Q: What are the target and the starting design?

A: The target is a bacterial GIY-YIG nuclease family protein: MKTISLKFKGYWLEINKDSIPKQSGIYCVYTCKYNAEKNTVSIHKLLYIGESKNVNVRIQSHNRLPDWTSKLGYGEELCYSFAPIASENRERGEAALIFNHQPPMNEEHKNHFVYNDTKIILSGKIKFLHKSFVVSDE

The starting design is a 79-residue minibinder: MDEDDNSGDGDYRVYEINPGSILAYLAEIAPAIGSLSKEELKRYISALEEILKRYRDNPYVASEIEKMLRILRKALEKQ

Predicted structure:
């Protein structure tokens, strides 16, 4: 069994997404409502989990953006979290997170987990994510 | 603490939104305006109106936001 630990940072909005780390990582996409006076968000729904060797670039040009925005209600916008991860664990970590959480906008990794048993341990900005879980090959 | 974010109340901190990020965001919107849907225009307008609340006392940034808002509102009316 492999253990993957992820520390999530967040949150970023569309307006400051250029500040998301230019690193290998896993990112989460949420619906939220922004409060400018406090510089805070209330987070409403986890939409999508993704990975990239450069998450900043991926989010800047993501072709799924129209699909995500179609899920926004009145006064809502998108926000993001990011966890750094080494390239050799990136796809496995993403797959485990998707399988366990079943985000509505993900299509892959939801019916079958293709890796050996994987334990995930999360910390930081993990709204709607389980702090610890195991995903098993079925 | 950052590690126990799920146990807090409903509001979570956003990374600081710097003037440079705002100007980059406006530059990203500008060439796309002619291809935005009605709903995309409304979302940009709403987001910029909200952030303008933080930048009312910065004349340069506020002016750039207000210019974009006028353009977006006119584009929305033509839809």

All structures and binding effects described here are computed, not measured.

Q: How does the binder sit?

A: Its N-terminal loop lies along the target, with Y12, R13, V14 and Y15 making backbone hydrogen bonds to target Y11, N39 and V41. Helix 1 covers target E14 to D18, while helix 2 meets target Y34, A36 and T69.

Q: Tell me whether D2S affects binding.

A: It isn't predicted to. D2 only grazes target G124 and K125, and serine finds no lasting contact. The template stays.

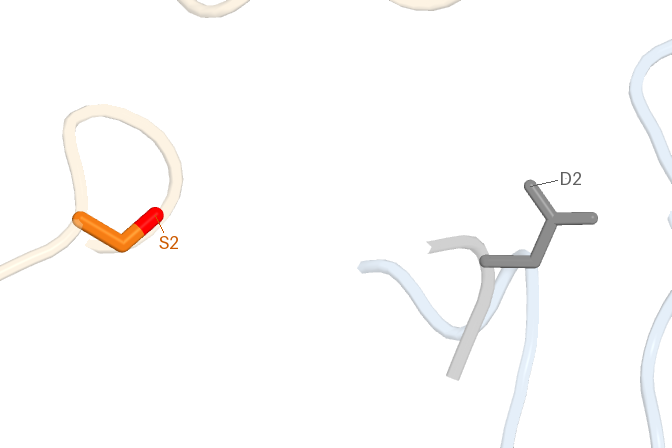
D2S, with the old binder overlaid on the new pose, the old side chain gray and the new orange; target residues, blue in other close-ups, are too distant to draw. Only one of the repeated predictions is pictured each time, with dashes for its possible hydrogen bonds; the text goes by what most predictions agree on, which may be fewer bonds.

Q: True or false: Y15E makes the binder weaker.

A: False, it is predicted to bind more strongly. Glutamate keeps the backbone bonds and the packing on target G10 and W12, trades contact with K9 for Y11, and hydrogen-bonds to the G10 backbone. Binder E16 also gains a backbone bond to target N16. A slimmer, polar side chain may fit this edge better. This becomes the template.

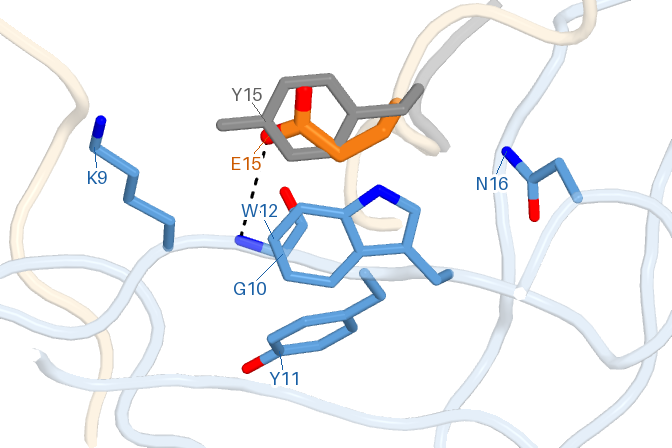
Y15E beside target K9, G10, Y11, W12 and N16.

Q: Would E3D+S21H+A24R+E28R tighten or loosen the grip?

A: Tighten it, by prediction. Both arginines form salt bridges with target D18, and R28 bonds to the target's E14 backbone, giving up glutamate's bridge to K17. H21 adds packing on target I15 and bonds to S19 instead of D18; D3 makes no stable contact. Positive charge around D18 plausibly helps, though no mutation is isolated. All four enter the template.

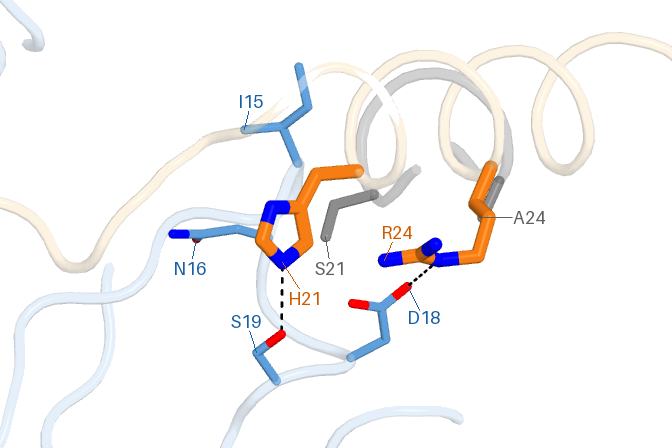
S21H and A24R with target I15, N16, D18 and S19.

Q: What is the expected binding outcome of I22T?

A: Probably greatly diminished binding, with no reliable bound arrangement. I22 only brushes target I15, too little to explain this. Perhaps its hydrophobic bulk supports the binder's own fold.

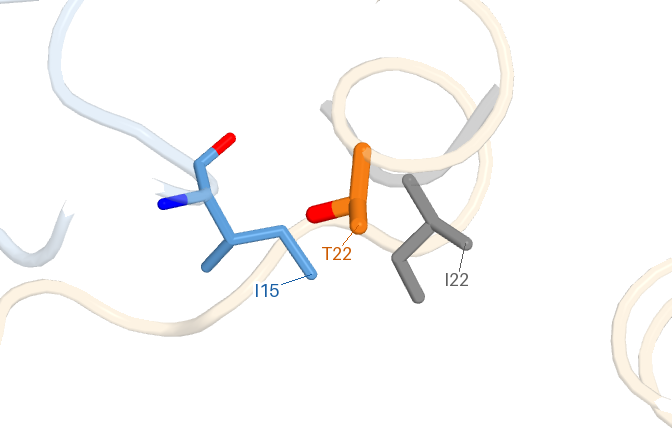
I22T near target I15, overlaid on the earlier design's pose.

Q: True or false: with A47M, the binder no longer binds as well as the template.

A: False; it is predicted to bind about as well. Alanine scarcely reaches target E77, whereas methionine rests against I15, Y34 and E77. The added contact brings no clear gain, so it isn't kept.

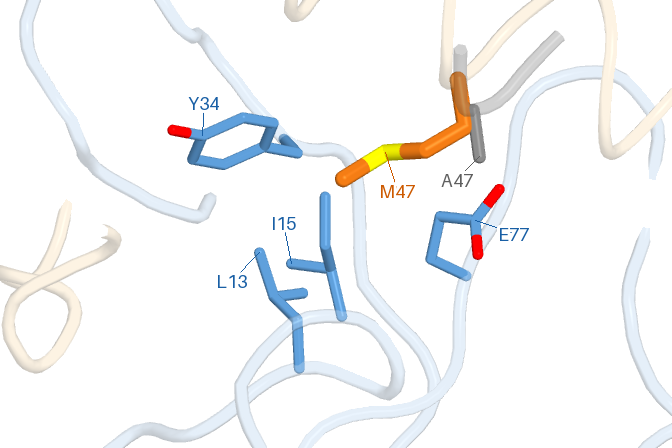
A47M among target L13, I15, Y34 and E77.

Q: Does M1N affect binding?

A: Apparently not, in the model. Methionine has no lasting contact, and asparagine merely skims target K131. The template stands.

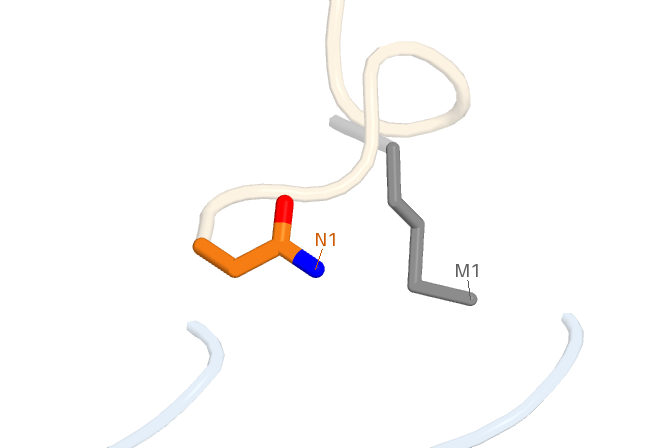
M1N, with the old binder overlaid on the new pose and no target residue in range.

Q: True or false: D4Q+V14Y+E15V+R43Y weakens binding.

A: True, it is predicted to become much weaker. V14 nestles among target L13, Y34, N39, T40 and V41; tyrosine, perhaps too large, keeps only T40. The backbone bonds of binder residues 13 to 15 disappear. Y43 gains contacts and Q4 has none, so the disrupted loop is the likeliest cause.

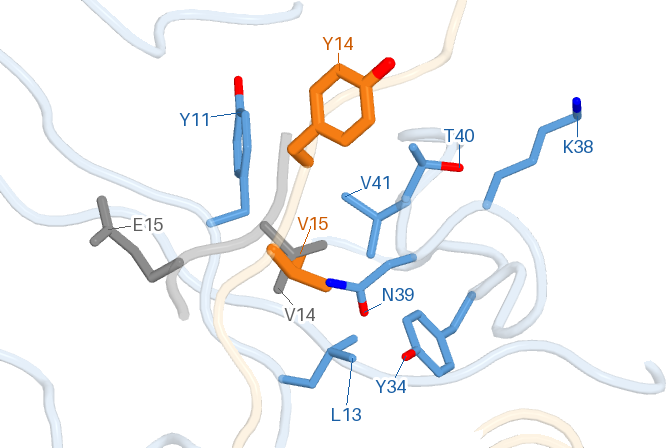
V14Y and E15V with target Y11, L13, Y34, N39, T40 and V41.

Q: Would D2Y+D5E+E15A+R54W tighten or loosen the grip?

A: Loosen it sharply, the model suggests, leaving no trustworthy placement. In the template, D2 and D5 hardly engage, but E15 lies against target G10 to W12 and R54 bonds to the target's A36 backbone. Those two are the likelier culprits.

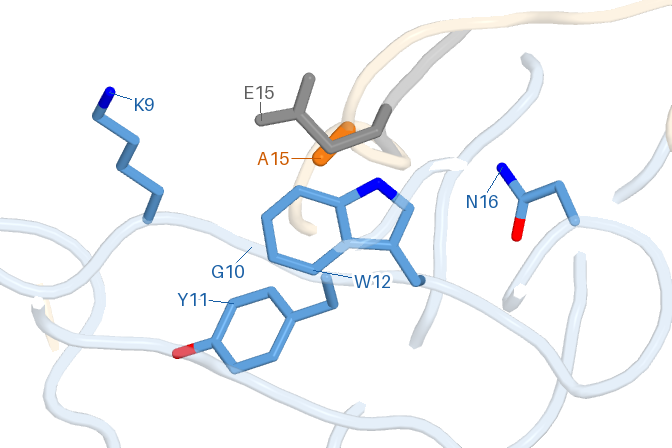
E15A beside target K9, G10, Y11, W12 and N16.

Q: What is expected from D11S+V14T+Y25W+R54I?

A: Probably diminished binding. S11 loses the salt bridge to target K38, W25 loses contact with target E14, and I54 cannot bond to the A36 backbone. T14 keeps its backbone pairing with target N39 but leaves L13. Any of these could contribute.

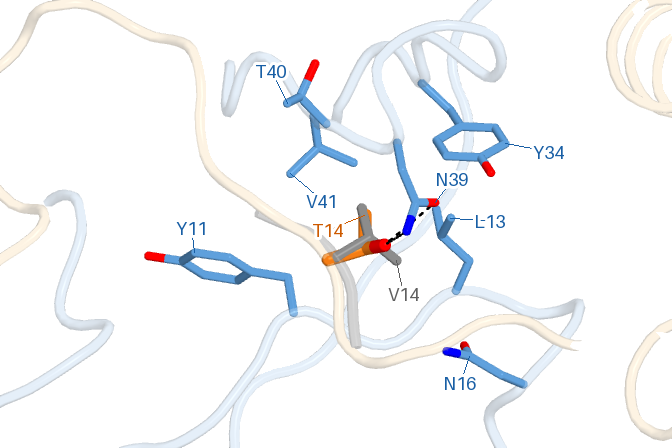
V14T among target Y11, L13, Y34, N39, T40 and V41.

Q: True or false: with K42E, binding falls below the template's.

A: False; predicted binding is about equal. Neither side chain holds a contact with the target, which may be why reversing the charge is tolerated. It isn't carried forward.

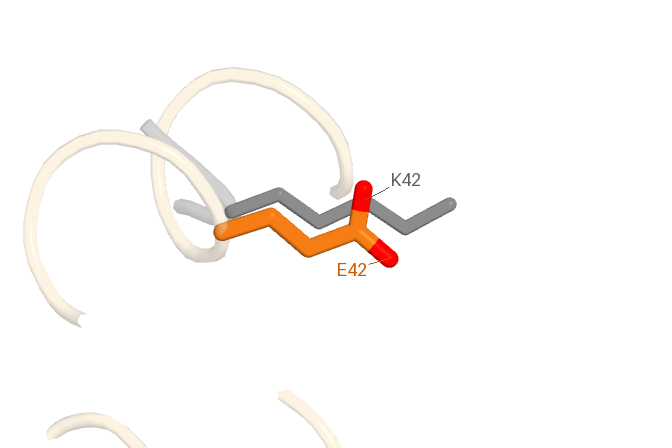
K42E, with no target residue near enough to draw.

Q: Tell me whether I17Q+Y25F+I51L+R54F affects binding.

A: It seems to: predicted binding weakens drastically, and no convincing complex emerges. In the template, I17 and I51 both lean on target Y34, Y25 covers E14 and I15, and R54 bonds to A36. Disturbing this partly hydrophobic patch may be costly, but blame can't be apportioned.

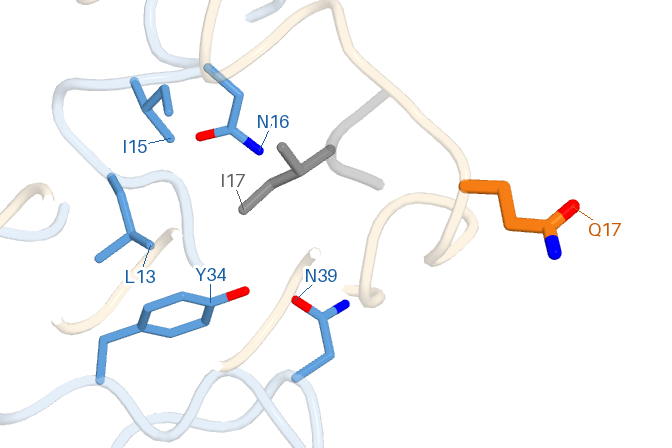
I17Q near target I15, N16 and Y34, overlaid on the earlier design's pose.

Q: True or false: N6K makes the binder weaker.

A: False; its predicted binding barely shifts. Neither residue steadily touches the target. Binder D11 loses its bridge to target K38, suggesting that bridge is dispensable. The template remains.

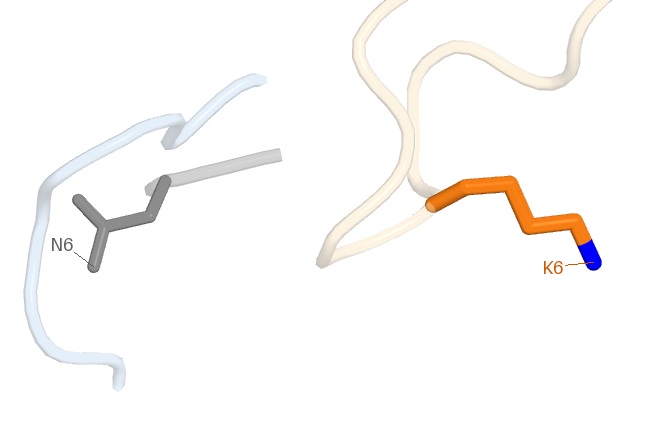
N6K, with the old binder overlaid on the new pose and no target residue in range.

Q: Would G8N+R43N+A47G+E50V tighten or loosen the grip?

A: Loosen it greatly, by prediction. N43 no longer rests on target T69 and L72, and V50 loses both Y34 and the bond to the A36 backbone. N8 and G47 have no stable contacts, though glycine could also destabilize helix 2.

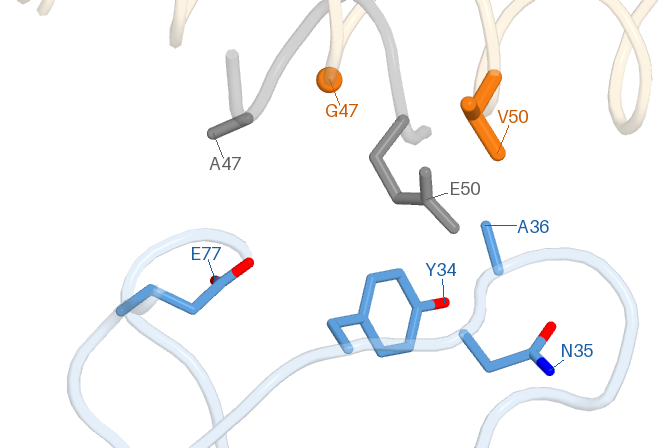
E50V and A47G with target Y34, N35, A36 and E77.

Q: What is the expected outcome of D2P+V14I+R24Y+R43A?

A: Probably weaker binding. I14 still packs in valine's site but loses its backbone bonds to target N39, hinting at a tight fit. Y24 replaces the salt bridge to target D18 with simple packing, A43 hardly reaches T69 and L72, and P2 stays unengaged.

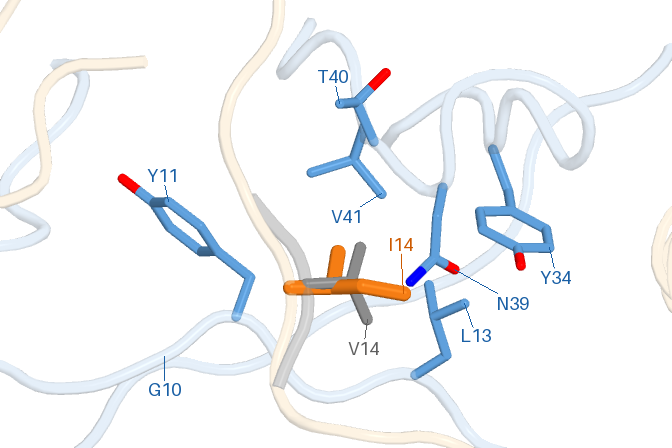
V14I among target Y11, L13, Y34, N39, T40 and V41.

Q: True or false: with Y12H+R13V+Y25L+R54H, the binder no longer matches the template.

A: True, it is predicted to bind far less well. The binder shifts and its loop slips by a residue: D11 takes over Y12's pairing with target V41, and V13 occupies V14's site. H12 lacks tyrosine's contacts with target I43 and K127, which may help fix that alignment. L25 loses target E14, and H54 the bond to A36.

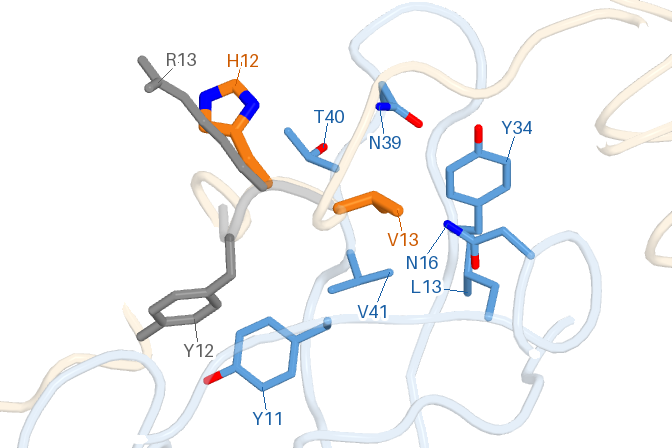
R13V and Y12H with target Y11, L13, Y34, N39, T40 and V41.

Q: Does E15N+Y25V+A47K+I51L affect binding?

A: It seems to: predicted binding weakens greatly. N15 keeps its backbone bonds but packs only on target W12. V25 loses target E14, and binder L51 and E50 both lose Y34. K47's new salt bridge to target E77 apparently cannot make up the difference.

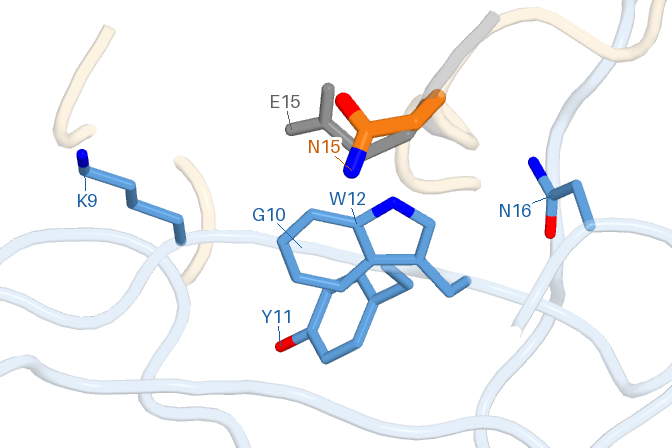
E15N beside target K9, G10, Y11, W12 and N16.

Q: True or false: D11V+I17P+Y25M+E50L weakens binding.

A: True, the predicted loss is large, with no dependable docking. The mutations remove side chains that meet target K38, N16, I15 and Y34, and proline may distort the loop. Their separate effects are unknown.

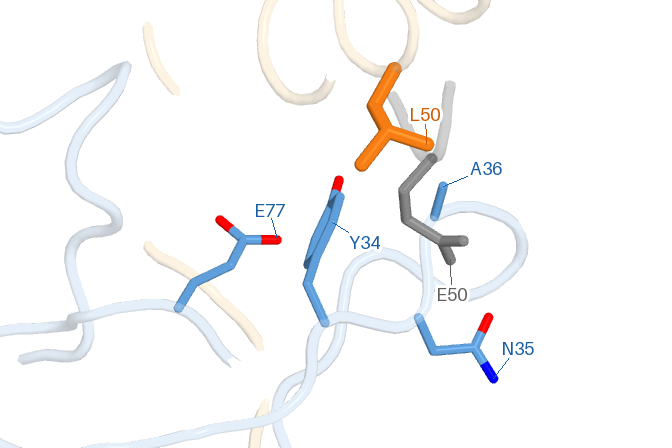
E50L near target Y34, N35, A36 and E77.

Q: Would E16P tighten or loosen the grip?

A: Neither, according to the prediction. Position 16 bonds to target N16 through its backbone, and proline preserves that bond, so the side chain seems to matter little. The template is unchanged.

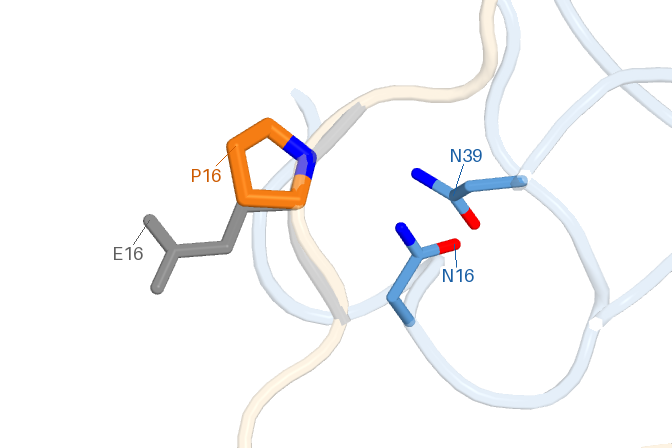
E16P beside target N16 and N39.

Q: Which design is best overall?

A: The one carrying E3D+Y15E+S21H+A24R+E28R, predicted to bind far better than the start, with a confidently modelled interface: MDDDDNSGDGDYRVEEINPGHILRYLARIAPAIGSLSKEELKRYISALEEILKRYRDNPYVASEIEKMLRILRKALEKQ

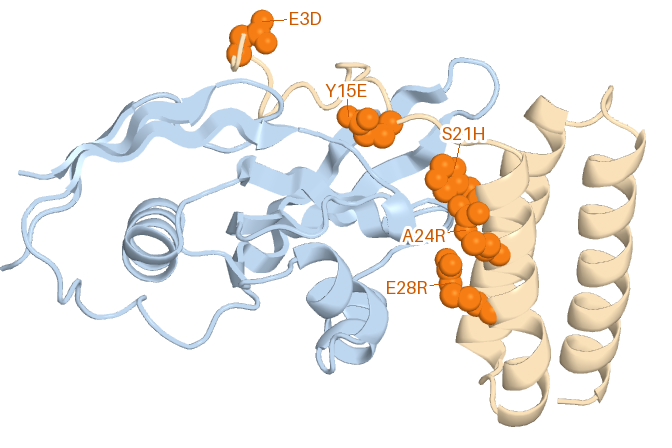
The final complex, with the target pale blue, the binder pale orange and side chains that differ from the start as orange spheres.

Q: What does this target want from a binder?

A: The predictions favor a loop whose backbone pairs with target Y11, N39 and V41, with tyrosine at binder position 12, a compact valine at 14 and glutamate at 15. On helix 1, they favor H21 near target S19, arginines at 24 and 28 facing target D18, and isoleucine at 22. Binder I17, Y25 and I51 cover the patch around target I15 and Y34, while the long side chains of E50 and R54 bond to target A36 and R43 reaches T69 and L72. Most of these preferences are inferred from grouped mutations.

Single changes at binder positions 1, 2, 6, 16, 42 and 47 make little predicted difference. The predictions argue against threonine at 22, extra bulk at 14, and combinations that unsettle the loop's backbone pairing or strip contacts from target Y34 and A36.